Researcher: The target is a bacterial ArsR-family regulatory protein: MTITLPNPTSRQQSTCCTPTETTIPRPAESRDLARRLKALSDPTRLQLLQLVAAHPGGRACICDLTEPLGVTQPTVSHHMKLLAESGFVTREQQGKWAHYTIRPEALNDIGQRLASLSHPCS

The starting nanobody is: QLQLVESGGGLVQAGGSLRLSCTASGSTFIQGWFRQGPGKEREFVASIMTDTGDTYYADSVKGRFTISRDNAKNTLYLQMNSLKSEDTAVYYCAAWAGGGGGSTTRHWGKGTRVTVSS

Modelled complex:
Amino acid sequence: MTITLPNPTSRQQSTCCTPTETTIPRPAESRDLARRLKALSDPTRLQLLQLVAAHPGGRACICDLTEPLGVTQPTVSHHMKLLAESGFVTREQQGKWAHYTIRPEALNDIGQRLASLSHPCS
Amino acid sequence: QLQLVESGGGLVQAGGSLRLSCTASGSTFIQGWFRQGPGKEREFVASIMTDTGDTYYADSVKGRFTISRDNAKNTLYLQMNSLKSEDTAVYYCAAWAGGGGGSTTRHWGKGTRVTVSS
């Protein structure tokens, strides 16, 4: 197969204003972006992500997430599972307590994919 | 060490208002208010993220209490309106800060007493 699929890095290397290729995303790329955006679209879930990011090293114990927001542990656990499944945090169980670490590359990727929509060629 | 100094407590009639203040001596990433009523456990009232300004409230105070910060004065406020007798408690300022060892530390103020009379 000689078809070279778009590489996100190679697409961003060009300051293109010459439309020499289609800009329509592949369906799988749109589904992935939509799934990841949906993971961020709940107000409580976004607040929890912001709280993890605000902790030193971008890492928080689940016990550190309940108290400052006044939310229950089952609610926190539910939202953090959705964030982990979509790649925005990693989860590590240490005995009784889960620990969550933000993945800033996942957030940066979403930001870059959204920013590409604001800079159309032409 | 982070120091938290509360003020503004007092006696007030039901339906009245009070504003609590808390001045912090250093950097924090979350501040909040907790309270402990007679014979009760300490409970969450409200919190605010210092860099985004996002706020969180216990259901029992939503619509009546407003948390805010003056960043220039490093001062946290709790505006309490439509006070009820069940709001009678010692109110504690709380703050979350990074520790010297890279861990999160929670700090409490000494508390300020609020009494709501009928």

How does it sit, numbering each chain sequentially?

Modeller: The binder's F29, I30 and T104 cover target L51, A54 and H55. Its F34, F44, S47, W96 and R106 line target E67 through G70, while M49 and Y56 reach target Q50 and Q47. All structures and binding outcomes here are computed, not measured.

Researcher: Binder D54 grazes target Q50, and T104 touches H55. Is the D54T/T104L mutant worse at binding than the start?

Modeller: No, they're predicted to be comparable, so the start remains the incumbent. T54 meets target Q47 and L104 keeps H55, apparently adding little.

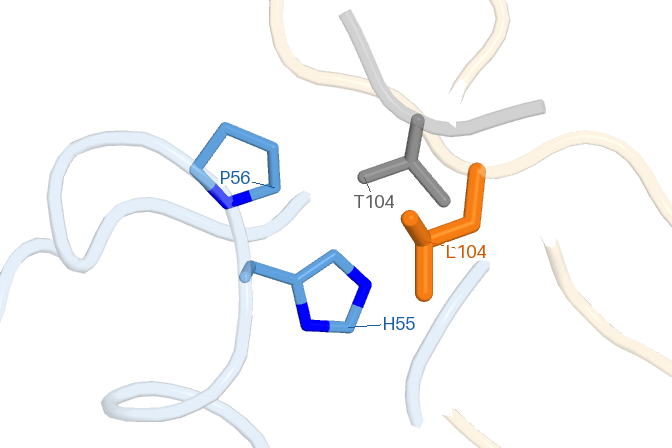
T104L beside target H55 and P56, with the old side chain gray, the new orange and target residues blue. The close-ups each come from a single predicted structure, whose polar contacts are dashed; a bond that most other predictions lack is treated as absent in the text.

Researcher: Y56 contacts target Q47 and L69; W96 contacts E67 and P68. Does Y56L/W96I favour binding or disfavour it?

Modeller: Disfavours it, by prediction. No reliable pose emerges; either lost ring may supply necessary surface.

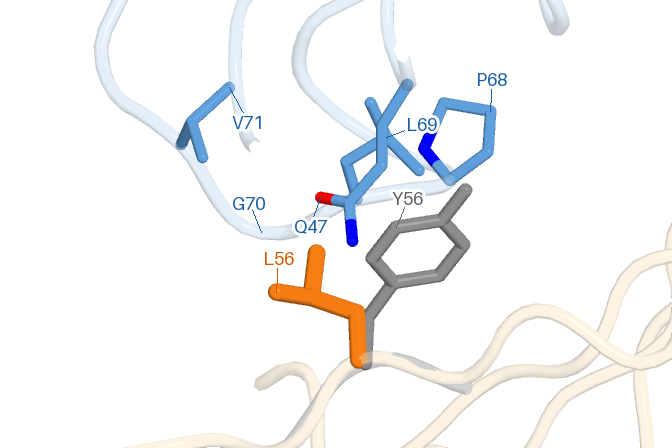
Y56L overlaid on the earlier pose, near target Q47 and L69.

Researcher: I30 touches target L51 and P68. Would I30M with Y56H, beside target Q47 and L69, be preferred over the incumbent?

Modeller: No; neither is predicted to bind better. M30 loses L51, while H56 adds a hydrogen bond to L69's backbone. Further bonds to target Q47 and Q50 may help offset the lost packing.

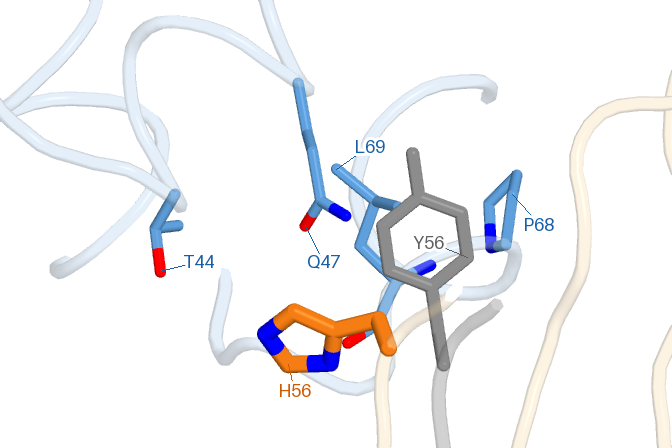
Y56H near target Q47 and L69.

Researcher: At those same contacts, is I30D/Y56N worse?

Modeller: Yes, predicted worse, with no dependable pose. Aspartate probably suits nonpolar target L51 and P68 poorly, though losing the ring could also matter.

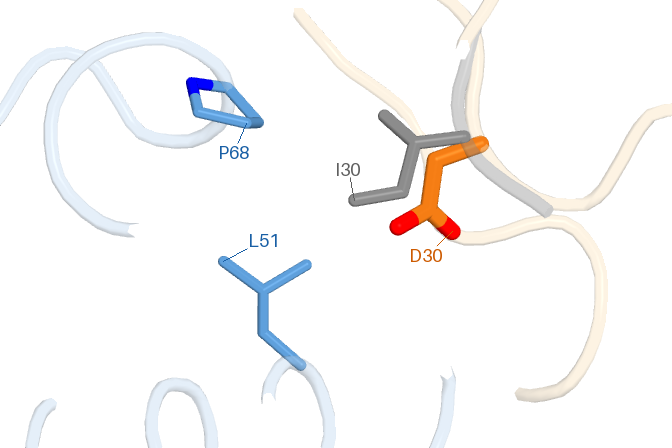
I30D overlaid on the earlier pose, near target L51 and P68.

Researcher: F29 covers target L51, A54 and H55; S47 hydrogen-bonds to P68's backbone. Does F29R/S47N favour binding?

Modeller: The prediction disfavours it and leaves the pose uncertain. Charge on a largely nonpolar patch, or crowding at the serine's site, could be responsible.

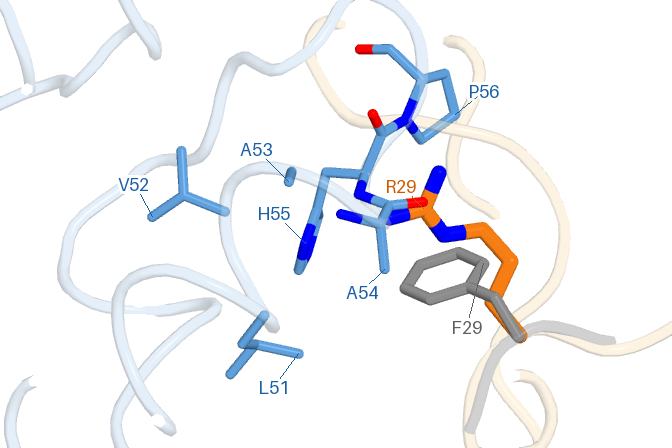
F29R overlaid on the earlier pose, near target L51, A54 and H55.

Researcher: G98 skims target P56, and T104 meets H55. Would G98L/T104L be preferred?

Modeller: Yes, it's predicted to bind better and becomes the incumbent. L98 rests against P56, and L104 keeps H55. Since the earlier T104L mutant ranked level, leucine covering the proline ring is the likelier contributor, though it isn't isolated.

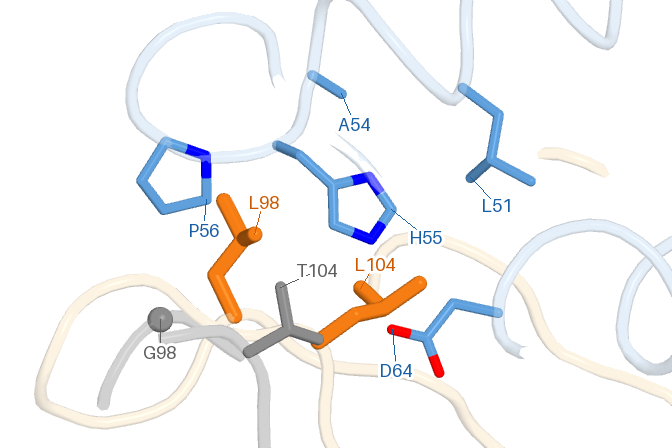
G98L and T104L near target H55, P56 and D64.

Researcher: W96 lies against target E67 and P68, and R106 forms a salt bridge with E67. Is W96H/R106A worse?

Modeller: Yes, far worse in prediction, without a trustworthy pose. Alanine cannot pair with glutamate and histidine offers less surface, so both may contribute.

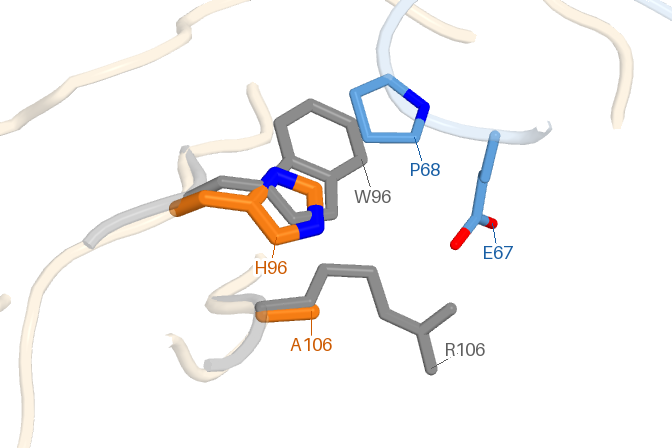
W96H and R106A overlaid on the earlier pose, near target E67 and P68.

Researcher: Y56 now hydrogen-bonds to target Q47 and touches L69; S103 brushes target P56. Does Y56W/S103R favour binding?

Modeller: Favours it, as modelled, and both carry forward. W56 keeps tyrosine's contacts. R103 reaches target C61 and C63 and forms a salt bridge with D64, plausibly adding an anchor.

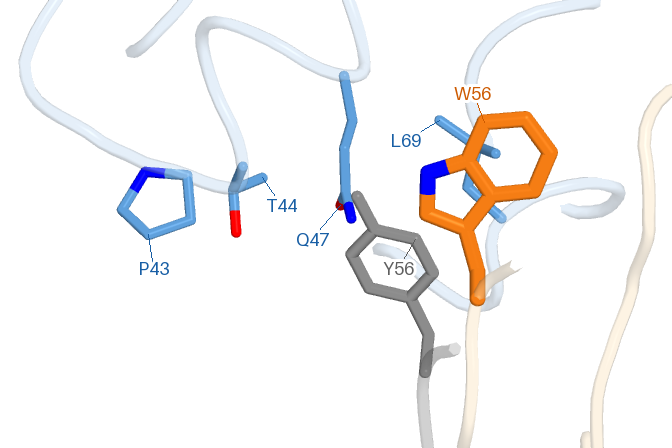
Y56W near target Q47 and L69.

Researcher: With W56 on target Q47 and L69, and R103 on C61, C63 and D64, would W56Y/R103K be preferred?

Modeller: No, the incumbent is predicted to bind far better. Y56 retains its packing, but K103 touches only target P56, and binder L104 loses its backbone hydrogen bond to D64. That loop may need arginine's broad, flat charged group.

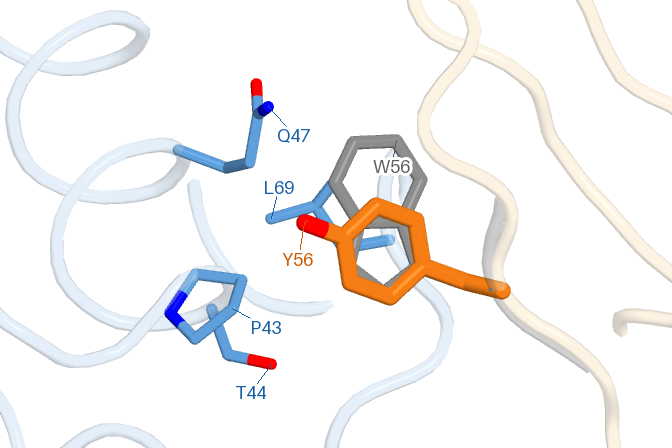
W56Y near target Q47 and L69, with the old binder overlaid on the new pose.

Researcher: Binder A97 has no steady contact. Is A97V with that same W56Y reversal worse?

Modeller: No, they're comparable in prediction, so the incumbent stays. V97 finds no lasting partner, and Y56 touches target Q47 and L69 without the hydrogen bond. This points toward R103K causing the previous drop.

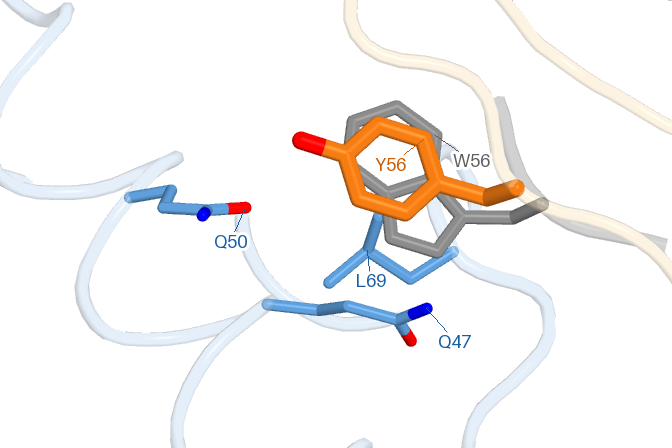
W56Y near target Q47, Q50 and L69.

Researcher: M49 now touches target L51 and A54, and L98 touches P56. Does M49F/L98F favour binding?

Modeller: Disfavours it, computationally. F49 switches to target Q47 and L69, and F98 spreads across A54 to P56, but binder F29, I30 and F34 each lose a contact. The added bulk may unseat them.

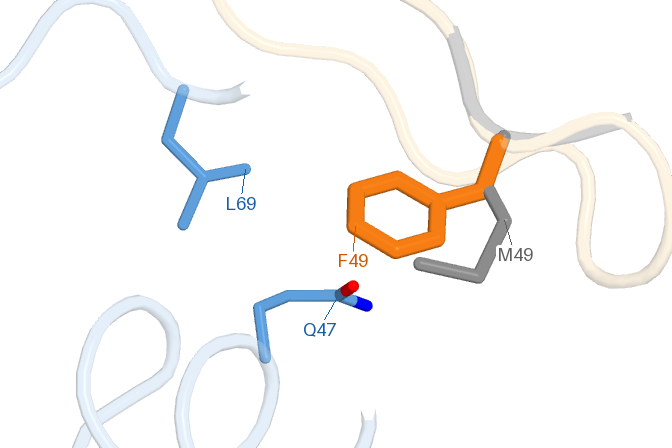
M49F near target Q47 and L69, with the old binder overlaid on the new pose.

Researcher: F29 rests on target A54 and H55, and S47 bonds to P68's backbone. Would F29Y/S47I be preferred?

Modeller: No, predicted binding is far worse, with no convincing pose. Isoleucine cannot make serine's side-chain hydrogen bond, and tyrosine's hydroxyl may also fit badly.

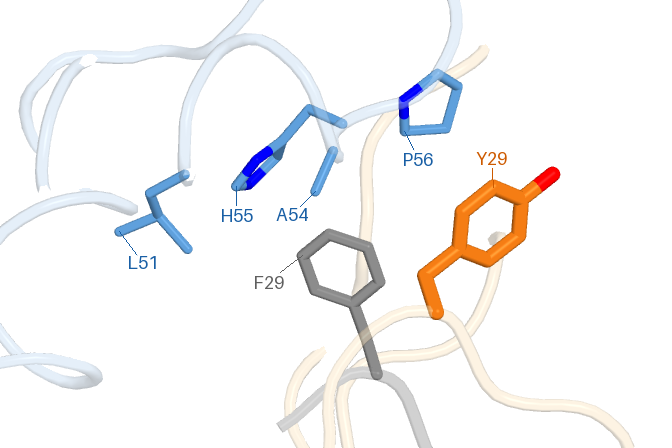
F29Y near target A54 and H55.

Researcher: Binder T50 has no steady contact, while W56 bonds to target Q47. Is T50V/W56Y worse?

Modeller: Yes, predicted worse. V50 gains no contact, Y56 lacks that bond, and R103 leaves target C63. The contacts don't explain what part T50V plays.

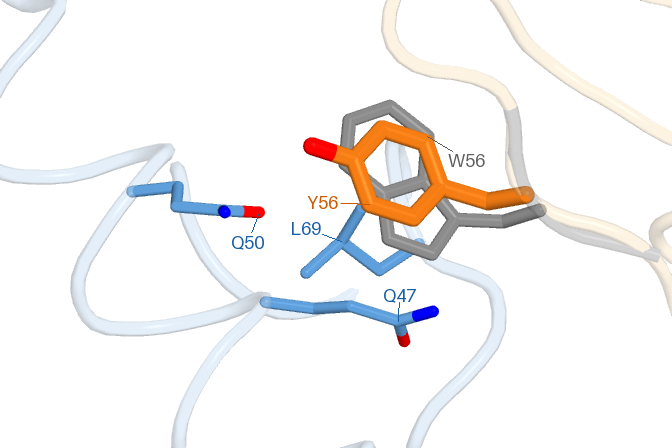
W56Y beside target Q47, Q50 and L69.

Researcher: F29 covers target A54 and H55; G102 grazes H55 and D64. Does F29L/G102S favour binding?

Modeller: It's predicted to disfavour it. S102 meets target P56, but L29 loses H55, and binder M49 and R103 also lose contacts. A smaller side chain at 29 or a less flexible loop could explain it.

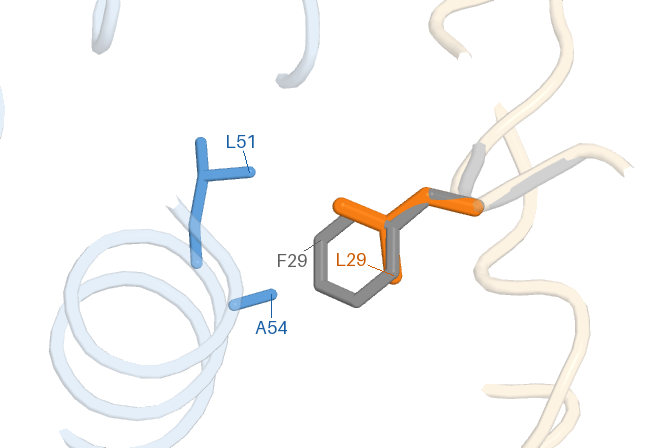
F29L near target L51 and A54, with the old binder overlaid on the new pose.

Researcher: D54 scarcely reaches target Q50, while W56 spans Q47 and L69. Would D54Y/W56T be preferred?

Modeller: No, the incumbent's predicted binding is far better. Y54 meets Q47 and Q50, but T56 keeps only the Q47 hydrogen bond, and binder L98 and R103 lose packing. A neighbouring ring apparently cannot substitute for one at 56.

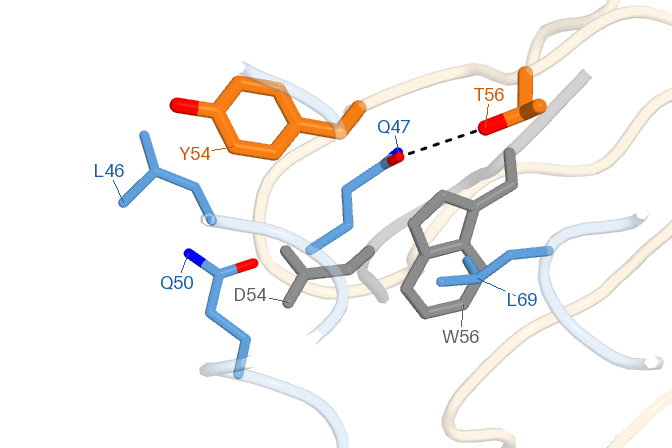
D54Y and W56T near target Q47, Q50 and L69.

Researcher: M49 contacts target L51 and A54, and R106 pairs with E67. Is M49L/R106K worse?

Modeller: No, it's predicted better and becomes the incumbent. L49 keeps A54, K106 preserves the salt bridge, and L104 regains target H55. The fit may be easier, but that H55 contact also appears in losing mutants, so the cause is unclear.

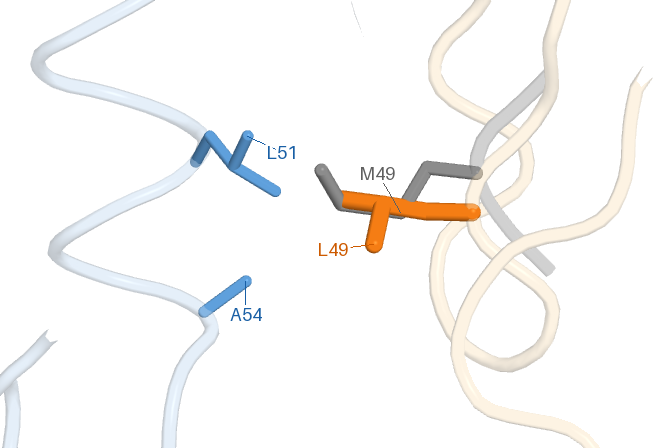
M49L near target L51 and A54.

Researcher: W56 lies on target Q47 and L69, and R103 pairs with D64. Does W56S/R103D favour binding?

Modeller: The prediction strongly disfavours it. The pose shifts: S56 only hydrogen-bonds to Q47, D103 merely brushes target P56, and L104 loses its bond to D64. Repulsion between the aspartates probably compounds the lost aromatic packing.

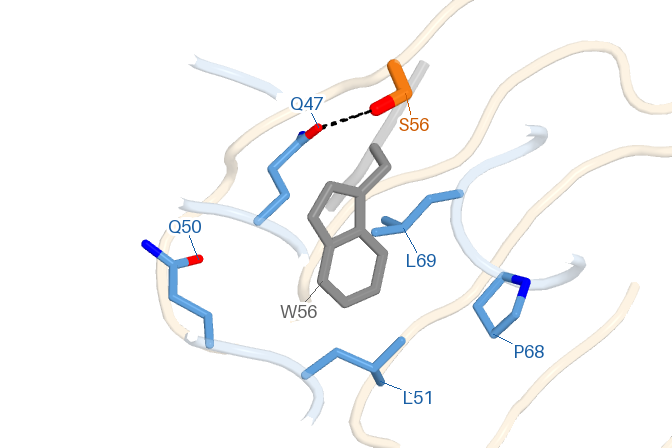
W56S near target Q47, Q50 and L69.

Researcher: Which design is best overall?

Modeller: The one carrying M49L, Y56W, G98L, S103R, T104L and R106K: QLQLVESGGGLVQAGGSLRLSCTASGSTFIQGWFRQGPGKEREFVASILTDTGDTWYADSVKGRFTISRDNAKNTLYLQMNSLKSEDTAVYYCAAWALGGGGRLTKHWGKGTRVTVSS

It is predicted to bind far better than the start, with moderate confidence in its interface.

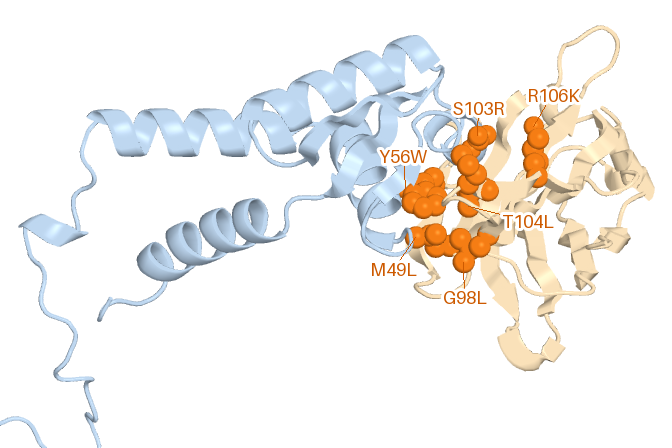
The final complex, with the target pale blue, the binder pale orange and changed side chains as orange spheres.

Researcher: What does this target want from a binder?

Modeller: The predictions favour two salt bridges amid nonpolar packing: arginine at binder 103 for target D64, and lysine or arginine at 106 for E67. They favour an aromatic ring at 56 against target Q47 and L69, and leucines at 49, 98 and 104 along target A54 to P56. Binder F29, I30, F34, F44 and W96 supply the remaining packing, with small S47 bonding to target P68's backbone.

Because replacements come in pairs, individual roles are inferences. Still, the predictions argue against charges at binder 29 or 30, lysine or aspartate at 103, smaller residues at 29 or 96, nonaromatic ones at 56, larger ones at 47, and phenylalanines at 49 and 98 together.